# A nanobody interface on an HPr family protein

The target was an HPr family phosphocarrier protein from a Planctomycetota bacterium. The binding site comprised a pair of strands, an adjoining loop and a helical patch rich in leucine.

Target sequence: MSEAKATRRVTVANHTGLHIRPISLLAKLASQFRARIEVVKDRQRANAKSVLELLSLGGQPGEEFLLEAEGEDAEAAVEALARLFAQGFHEDEAQTAH

Starting nanobody: QVQLQESGGGVVGPGGSLRLACAFSGRTFDIKAYAWFRQTPGEERDFVAAILRRGPTTSYGDFVEGRFTITRDNAKNTVNLQMNFLKPEDTADYYCAAAVEESSYEHKDYWGQGTQVTVSS

In silico complex, binder last:
Amino acid sequence: MSEAKATRRVTVANHTGLHIRPISLLAKLASQFRARIEVVKDRQRANAKSVLELLSLGGQPGEEFLLEAEGEDAEAAVEALARLFAQGFHEDEAQTAH
Amino acid sequence: QVQLQESGGGVVGPGGSLRLACAFSGRTFDIKAYAWFRQTPGEERDFVAAILRRGPTTSYGDFVEGRFTITRDNAKNTVNLQMNFLKPEDTADYYCAAAVEESSYEHKDYWGQGTQVTVSS
Repeated sequence: MSEAKATRRVTVANHTGLHIRPISLLAKLASQFRARIEVVKDRQRANAKSVLELLSLGGQPGEEFLLEAEGEDAEAAVEALARLFAQGFHEDEAQTAH
Repeated sequence: QVQLQESGGGVVGPGGSLRLACAFSGRTFDIKAYAWFRQTPGEERDFVAAILRRGPTTSYGDFVEGRFTITRDNAKNTVNLQMNFLKPEDTADYYCAAAVEESSYEHKDYWGQGTQVTVSS
């Protein structure tokens, strides 16, 4: 039960990338779950609950990451975080502006 | 528990350089990442630079534009910020920070007291 594992590929969908605002939202959401959650790219890993670790990892628009979660609520955690990625961290690029 | 102390701030002319240092003490083995932030009075903290405790990965705020370099020395428990081509808009209090994992699945951020950088014409 406490050994549940989940993984999910996610993409940075917002055009400004993983700057401090998206990262803060990600960490806040991740902290609602008990699972250990990591954002993984190549050989680098960042605790999804830590703003500073996520900032150190970074992320450009279109970049892919793997979400890895382990714990009772691992599946729910990756589903929630993947939704946040897919929604572009609620950072609509606004279609037009002067 | 981790303690942080910045140093190296000061006054410099436009185009000048400064090197900030941050010394860490206490339970430094639990540190996972280091960062620099800056703040002007009445404004939110701006992200400057970050580096993982292990590996080469660094990240910078957009305003840095290649002018600053973060480096670390894990053996000495220090992190540095080399700042070149300084502009008046870089004037701020600069804070170092560390992400610490004190127990399984828990994290805590620690912050220094700040060091003032003033770039004056």

All structures and binding effects described here were computed, not measured. Numbering runs sequentially along each chain rather than following an antibody scheme, and residues belong to the nanobody unless marked as the target's. Each round was compared with the parent sequence, the best design up to that point.

## CDR1 and CDR2

Round 1 introduced A33Y in CDR1, where alanine rested against target Glu53. Predicted affinity fell sharply. No reliable binding mode emerged, suggesting that the ring had too little room.

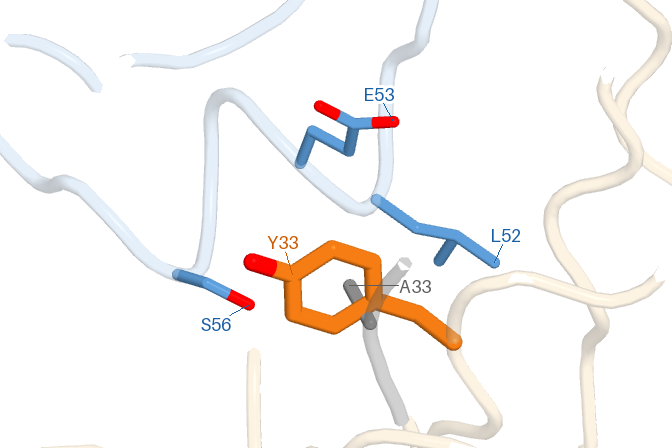
A33Y is shown with target Leu52, Glu53 and Ser56, with the old side chain gray, the new one orange and target residues blue. Each close-up shows one of several predicted models, with close polar atoms joined by dashes; the text counts only contacts that most of the models share.

Round 2 made R54S, replacing a CDR2 arginine that had no lasting target contact. The variant ranked higher and became the parent sequence. Ser54 only grazed target Gln44, but nearby Leu52 now lay against that residue. Removing a long, charged side chain may have let the loop settle closer.

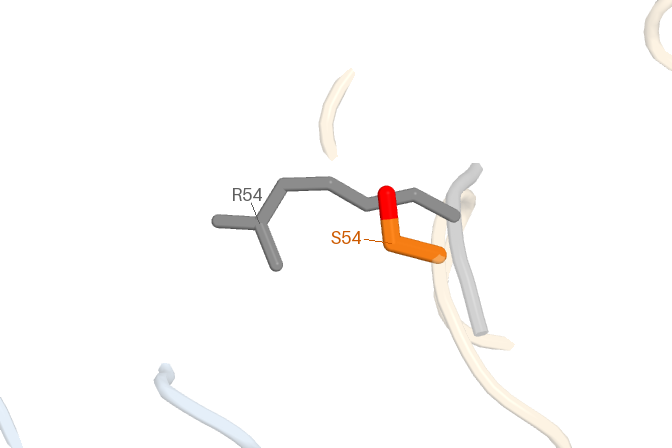
R54S is shown, with no target residue near enough to draw.

Round 3 combined K32H+A50S+S54T. Lys32 had touched target Glu53, Ala50 target Leu55 and Ser56, and Ser54, faintly, target Gln44. The combination was expected to be a much weaker binder. His32 and Ser50 hydrogen-bonded to target Glu53 and Ser56, respectively, but contacts with target Leu55, Gln44 and Asn47 were lost. The new bonds apparently could not compensate.

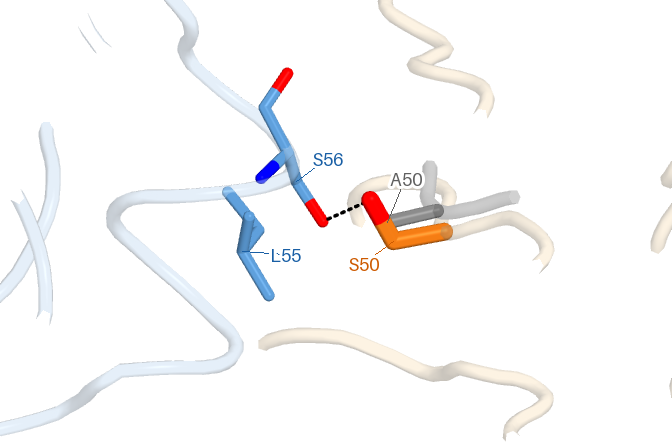
A50S is shown with target Leu55 and Ser56.

In round 4, A50P+L52G+S104L altered Ala50 again, along with Leu52, which lay against target Gln44 and Ser56, and Ser104, whose backbone hydrogen-bonded to target Arg36. The design ranked far lower. Proline kept alanine's contacts, but Gly52 hardly reached the target and Leu104 made no steady contact. Hydrogen bonds from Ser59 and Glu101 also disappeared, suggesting a general loosening attributable to no single mutation.

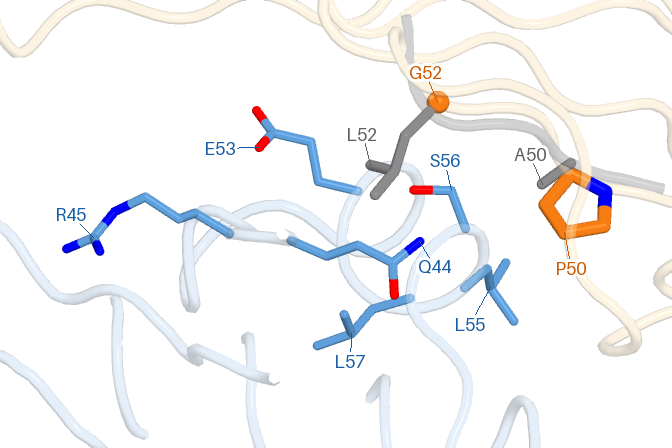
A50P+L52G is shown with target Gln44, Arg45, Glu53, Leu55, Ser56 and Leu57.

Round 5 returned to the alanine beside target Glu53 with A33I. This was predicted to be very harmful, and the complex could not be modelled with confidence. Like tyrosine, branched isoleucine was probably too bulky.

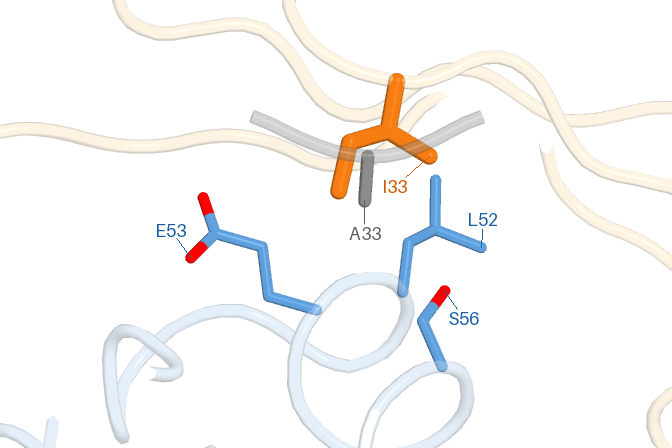
A33I is shown with target Leu52, Glu53 and Ser56.

## CDR3 and the target's strands

Round 6 tested E101H. Glu101 formed a salt bridge with target Arg36 and a hydrogen bond with target Asn47, although it lay near the like-charged target Glu53. Predicted affinity fell steeply, and no dependable complex was obtained. The carboxylate's interactions likely outweighed any repulsion.

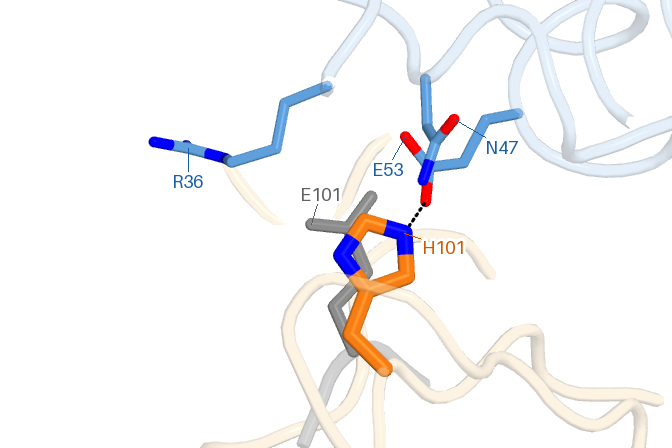
E101H is shown with target Arg36, Asn47 and Glu53.

S104G, in round 7, replaced the serine whose backbone bonded to target Arg36. The variant ranked lower. That bond vanished, as did the contacts of Glu101 with target Asn47 and Leu52 with target Gln44. Glycine may have made CDR3 too flexible to hold its neighbors in place.

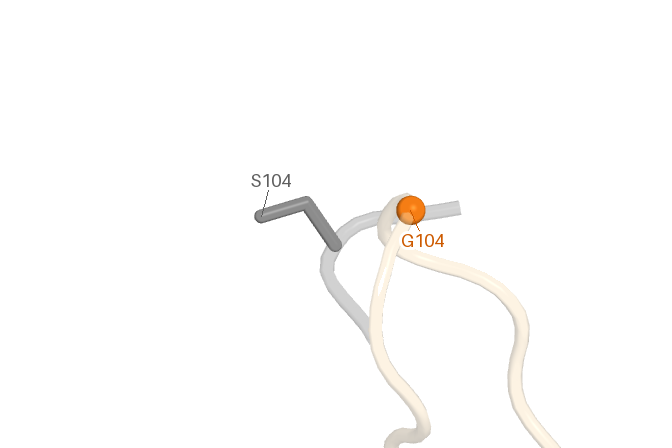
S104G is shown with the old binder laid onto the new pose and no target residue near enough to draw.

## CDR2 along the helix and strand

Round 8 made S59R, at a serine that hydrogen-bonded to the backbone of target Leu55 and touched target Ser56. A weaker binder was expected. Arginine kept both contacts and reached target Gly58 and the backbone of target Leu18, but Ala50 lost target Leu55. The longer side chain may have disturbed the close fit nearby.

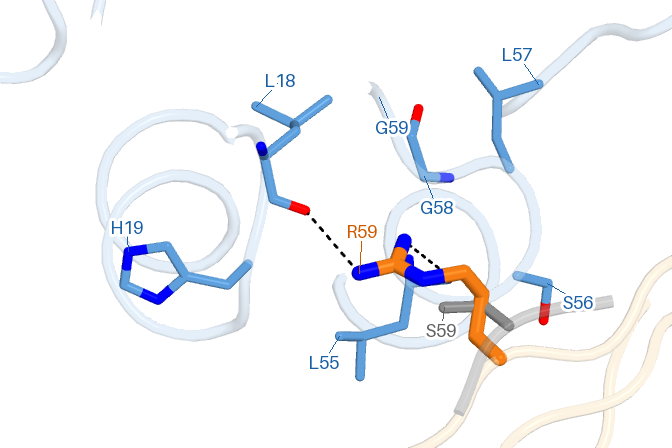
S59R is shown with target Leu18, His19, Leu55, Ser56, Leu57, Gly58 and Gly59.

Round 9 brought together L52H+T58S+S104D. Leu52 had rested against target Gln44 and Ser56, Thr58 had brushed target Ser56, and Ser104 had made its backbone bond to target Arg36. Predicted affinity rose, and all three mutations entered the parent sequence.

His52 stayed against target Gln44 and hydrogen-bonded to the backbone of target Arg45, which leucine's side chain could not do. Thr57 gained hydrogen bonds to target Gln44 and Ser56, and framework Phe47 met target Ile20. Ser58 remained marginal, and Asp104 had no steady contact, so the bond from position 104 was dispensable here. The richer CDR2 network was a plausible explanation, although no mutation was tested alone.

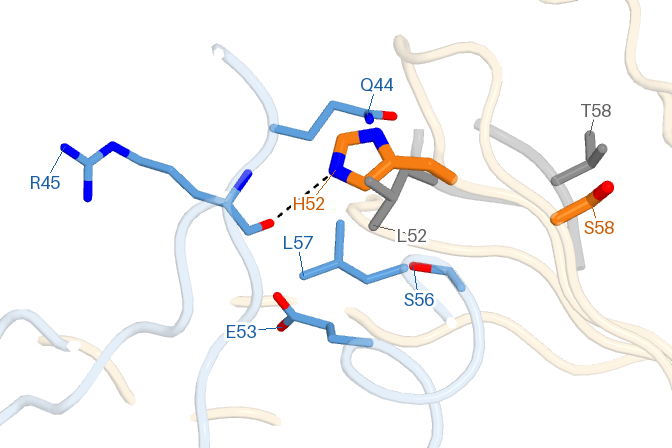
L52H+T58S is shown with target Gln44, Arg45, Glu53, Ser56 and Leu57.

## Around the target's helical leucines

Round 10 applied H52L+A99F+H107Q. His52 bonded to the backbone of target Arg45, Ala99 lay against target Leu52, and His107 touched target Lys49 and Ser50, bonding to the lysine's backbone. The set was predicted to be very harmful and gave no reliable binding mode. Leucine had been tolerated at 52 earlier, so crowding by Phe99 was a reasonable but unproven suspect.

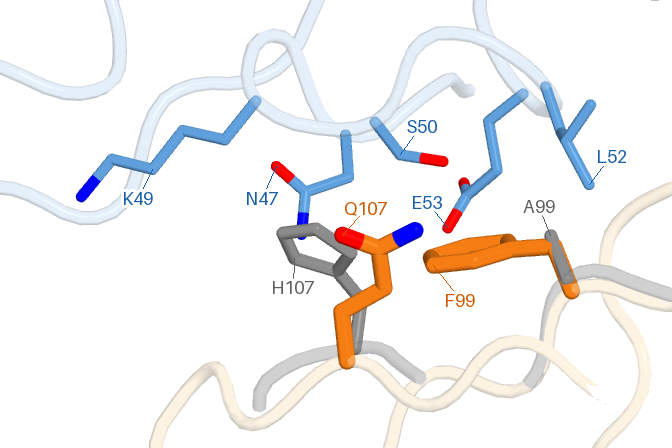
H107Q+A99F, laid onto the earlier design's pose, is shown with target Asn47, Lys49, Ser50, Leu52 and Glu53.

A35L followed in round 11, at an alanine that only skimmed target Leu52. The design ranked far lower, with no credible placement on the target. The light contact had probably not meant there was space for leucine.

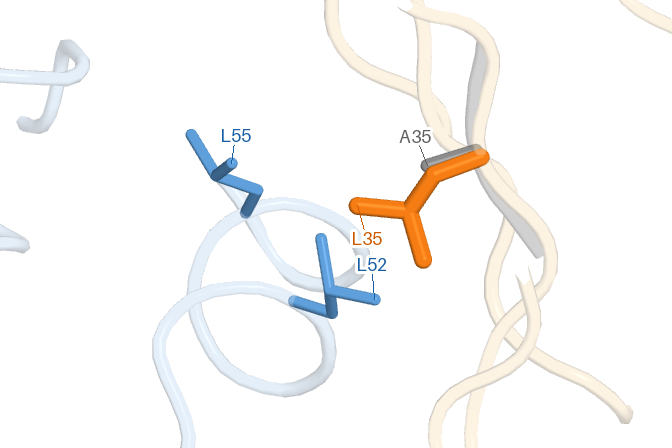
A35L, laid onto the earlier design's pose, is shown with target Leu52 and Leu55.

Round 12 combined I51A+G55D+S59L. Ile51 and Gly55 lightly touched target Ser56 and Gln44, respectively, while Ser59 bonded to the backbone of target Leu55. Predicted affinity fell greatly, and the arrangement of the complex became uncertain. Losing the hydroxyl or reshaping CDR2 could each have contributed.

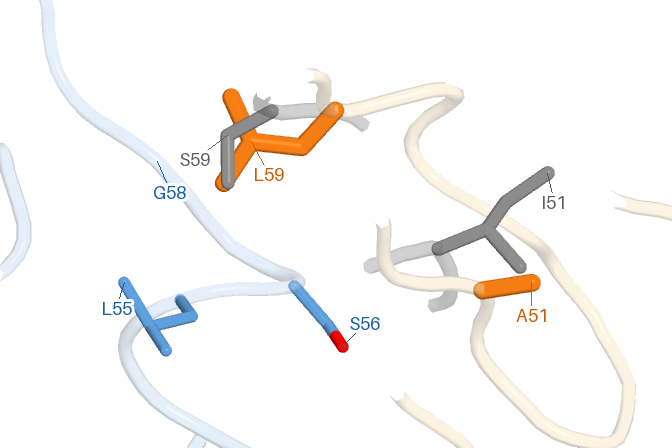
S59L+I51A is shown with target Leu55, Ser56 and Gly58.

In round 13, A50Y enlarged the alanine lying against target Leu55 and Ser56. The variant was expected to be a far weaker binder. Tyr50 touched target Leu52 and Ser56, but the nanobody shifted. Despite new contacts elsewhere, Lys32 and Ala33 left target Glu53, and Phe47 left target Ile20. The ring apparently fitted only by displacing the binder.

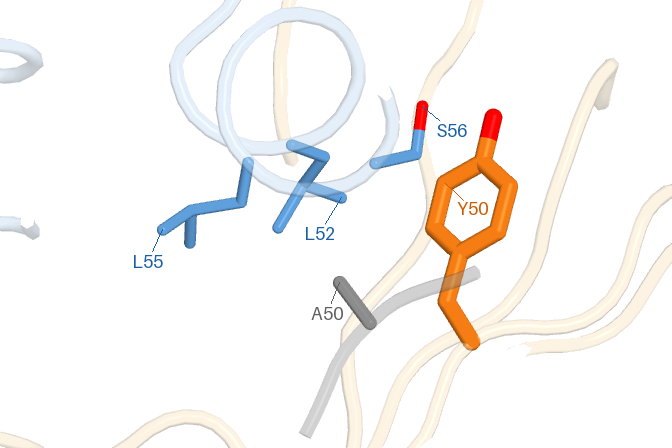
A50Y is shown with target Leu52, Leu55 and Ser56.

## Contacts across the three loops

Round 14 examined H107L, at the histidine that touched target Lys49 and Ser50 and bonded to the lysine's backbone. The mutation was predicted to be harmless but no improvement, so the parent sequence stayed. Leucine lost the bond, kept both neighbors and added target Asn47. Covering this surface seemed to serve about as well as bonding to it.

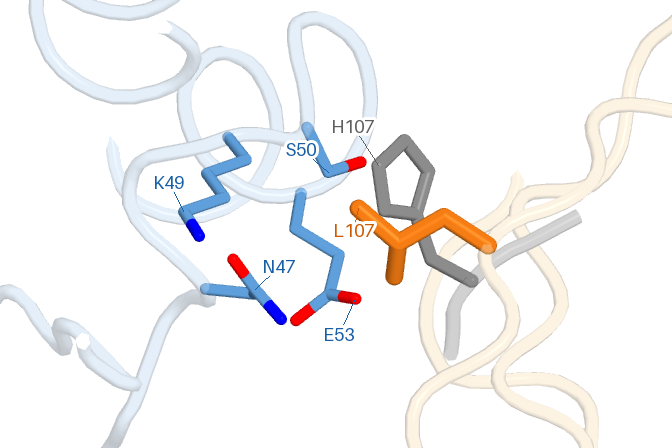
H107L is shown with target Asn47, Lys49, Ser50 and Glu53.

A33G, in round 15, removed the methyl group resting against target Glu53. Predicted affinity fell, though less than with the larger residues tried earlier. Gly33 merely brushed target Ser56. Ile51 gained a backbone bond to that serine, but Ala50 lost contact with it and Thr57 loosened from target Gln44. Alanine appeared to fill a small space that glycine left empty.

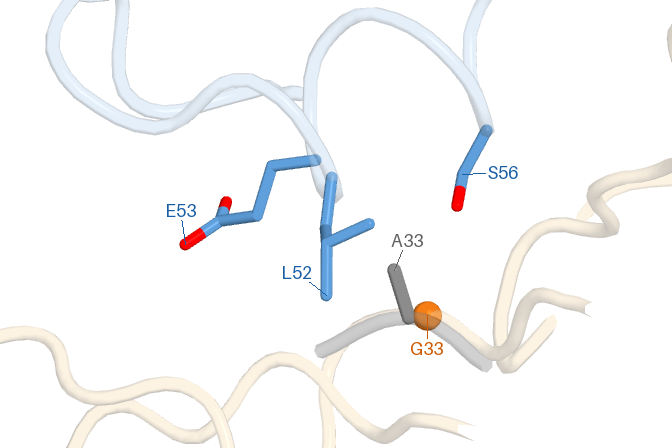
A33G is shown with target Leu52, Glu53 and Ser56.

Round 16 tested A33P+T57I+Y105T. Ala33 touched target Glu53, and Thr57 bonded to target Gln44 and Ser56. Tyr105 lay across target Arg36, Ile37 and Asn47, hydrogen-bonding to the last two. The design ranked far lower and yielded no trustworthy complex. Removing two polar anchors while placing proline at a sensitive position offered several possible causes.

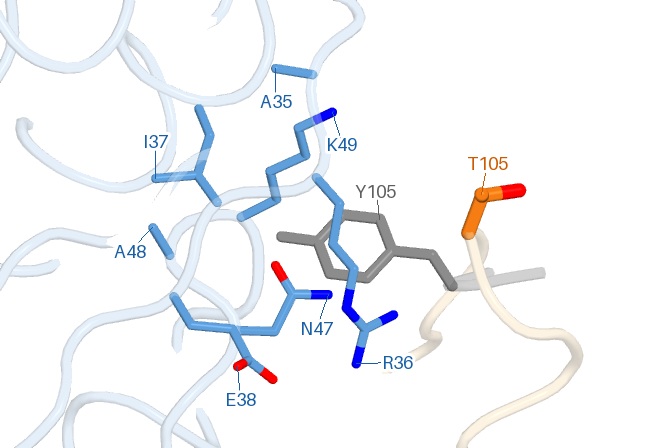
Y105T is shown with target Ala35, Arg36, Ile37, Glu38, Asn47, Ala48 and Lys49.

Round 17 made I51V+S59D+A99V. Ile51 grazed target Ser56, Ser59 bonded to the backbone of target Leu55, and Ala99 rested against target Leu52. These mutations together were predicted to be very harmful, leaving the binding mode unresolved. Aspartate would be a poor partner for a backbone carbonyl, and valine might have crowded target Leu52, but neither effect was isolated.

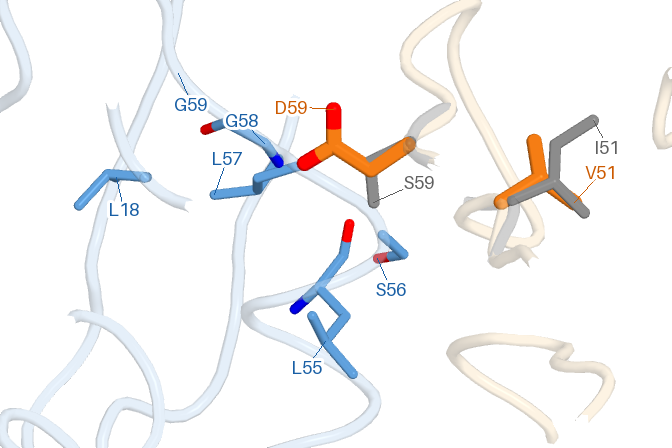
S59D+I51V, laid onto the earlier design's pose, is shown with target Leu18, Leu55, Ser56, Leu57, Gly58 and Gly59.

## What the target wants from a binder

The best design came from round 9 and carried L52H+R54S+T58S+S104D. It ranked far above the starting nanobody, with a confidently modelled interface.

Final nanobody: QVQLQESGGGVVGPGGSLRLACAFSGRTFDIKAYAWFRQTPGEERDFVAAIHRSGPTSSYGDFVEGRFTITRDNAKNTVNLQMNFLKPEDTADYYCAAAVEESDYEHKDYWGQGTQVTVSS

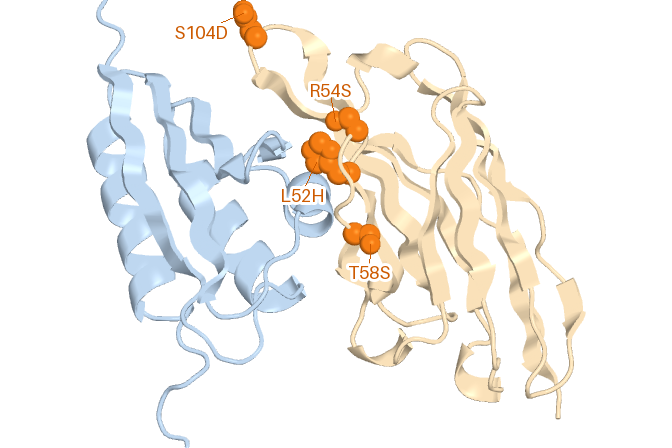
The final complex is shown with the target pale blue, the binder pale orange and side chains that differ from the start as orange spheres.

The predictions favored a close, low-profile fit over the target's helical patch. Framework Phe37 and Phe47 supplied aromatic surface for target Ile20, Leu52 and Leu55, while alanines at 33, 35 and 50 appeared to leave the helix room. Ala99 probably did likewise, although it was changed only in combinations.

Along the target's strands, the favored design offered polar partners: His52 and Thr57 for target Gln44 and the Arg45 backbone, and acidic Glu101 and aromatic Tyr105 for the region around target Arg36 and Asn47. Small, polar Ser59 suited the target Leu55 backbone. Serine was preferred to arginine at 54, and position 107 accepted either histidine or leucine.

The predictions argued against enlarging the closely fitted alanines, placing glycine at 33 or 104, swapping Glu101 for histidine, and adding contacts at the expense of the existing fit.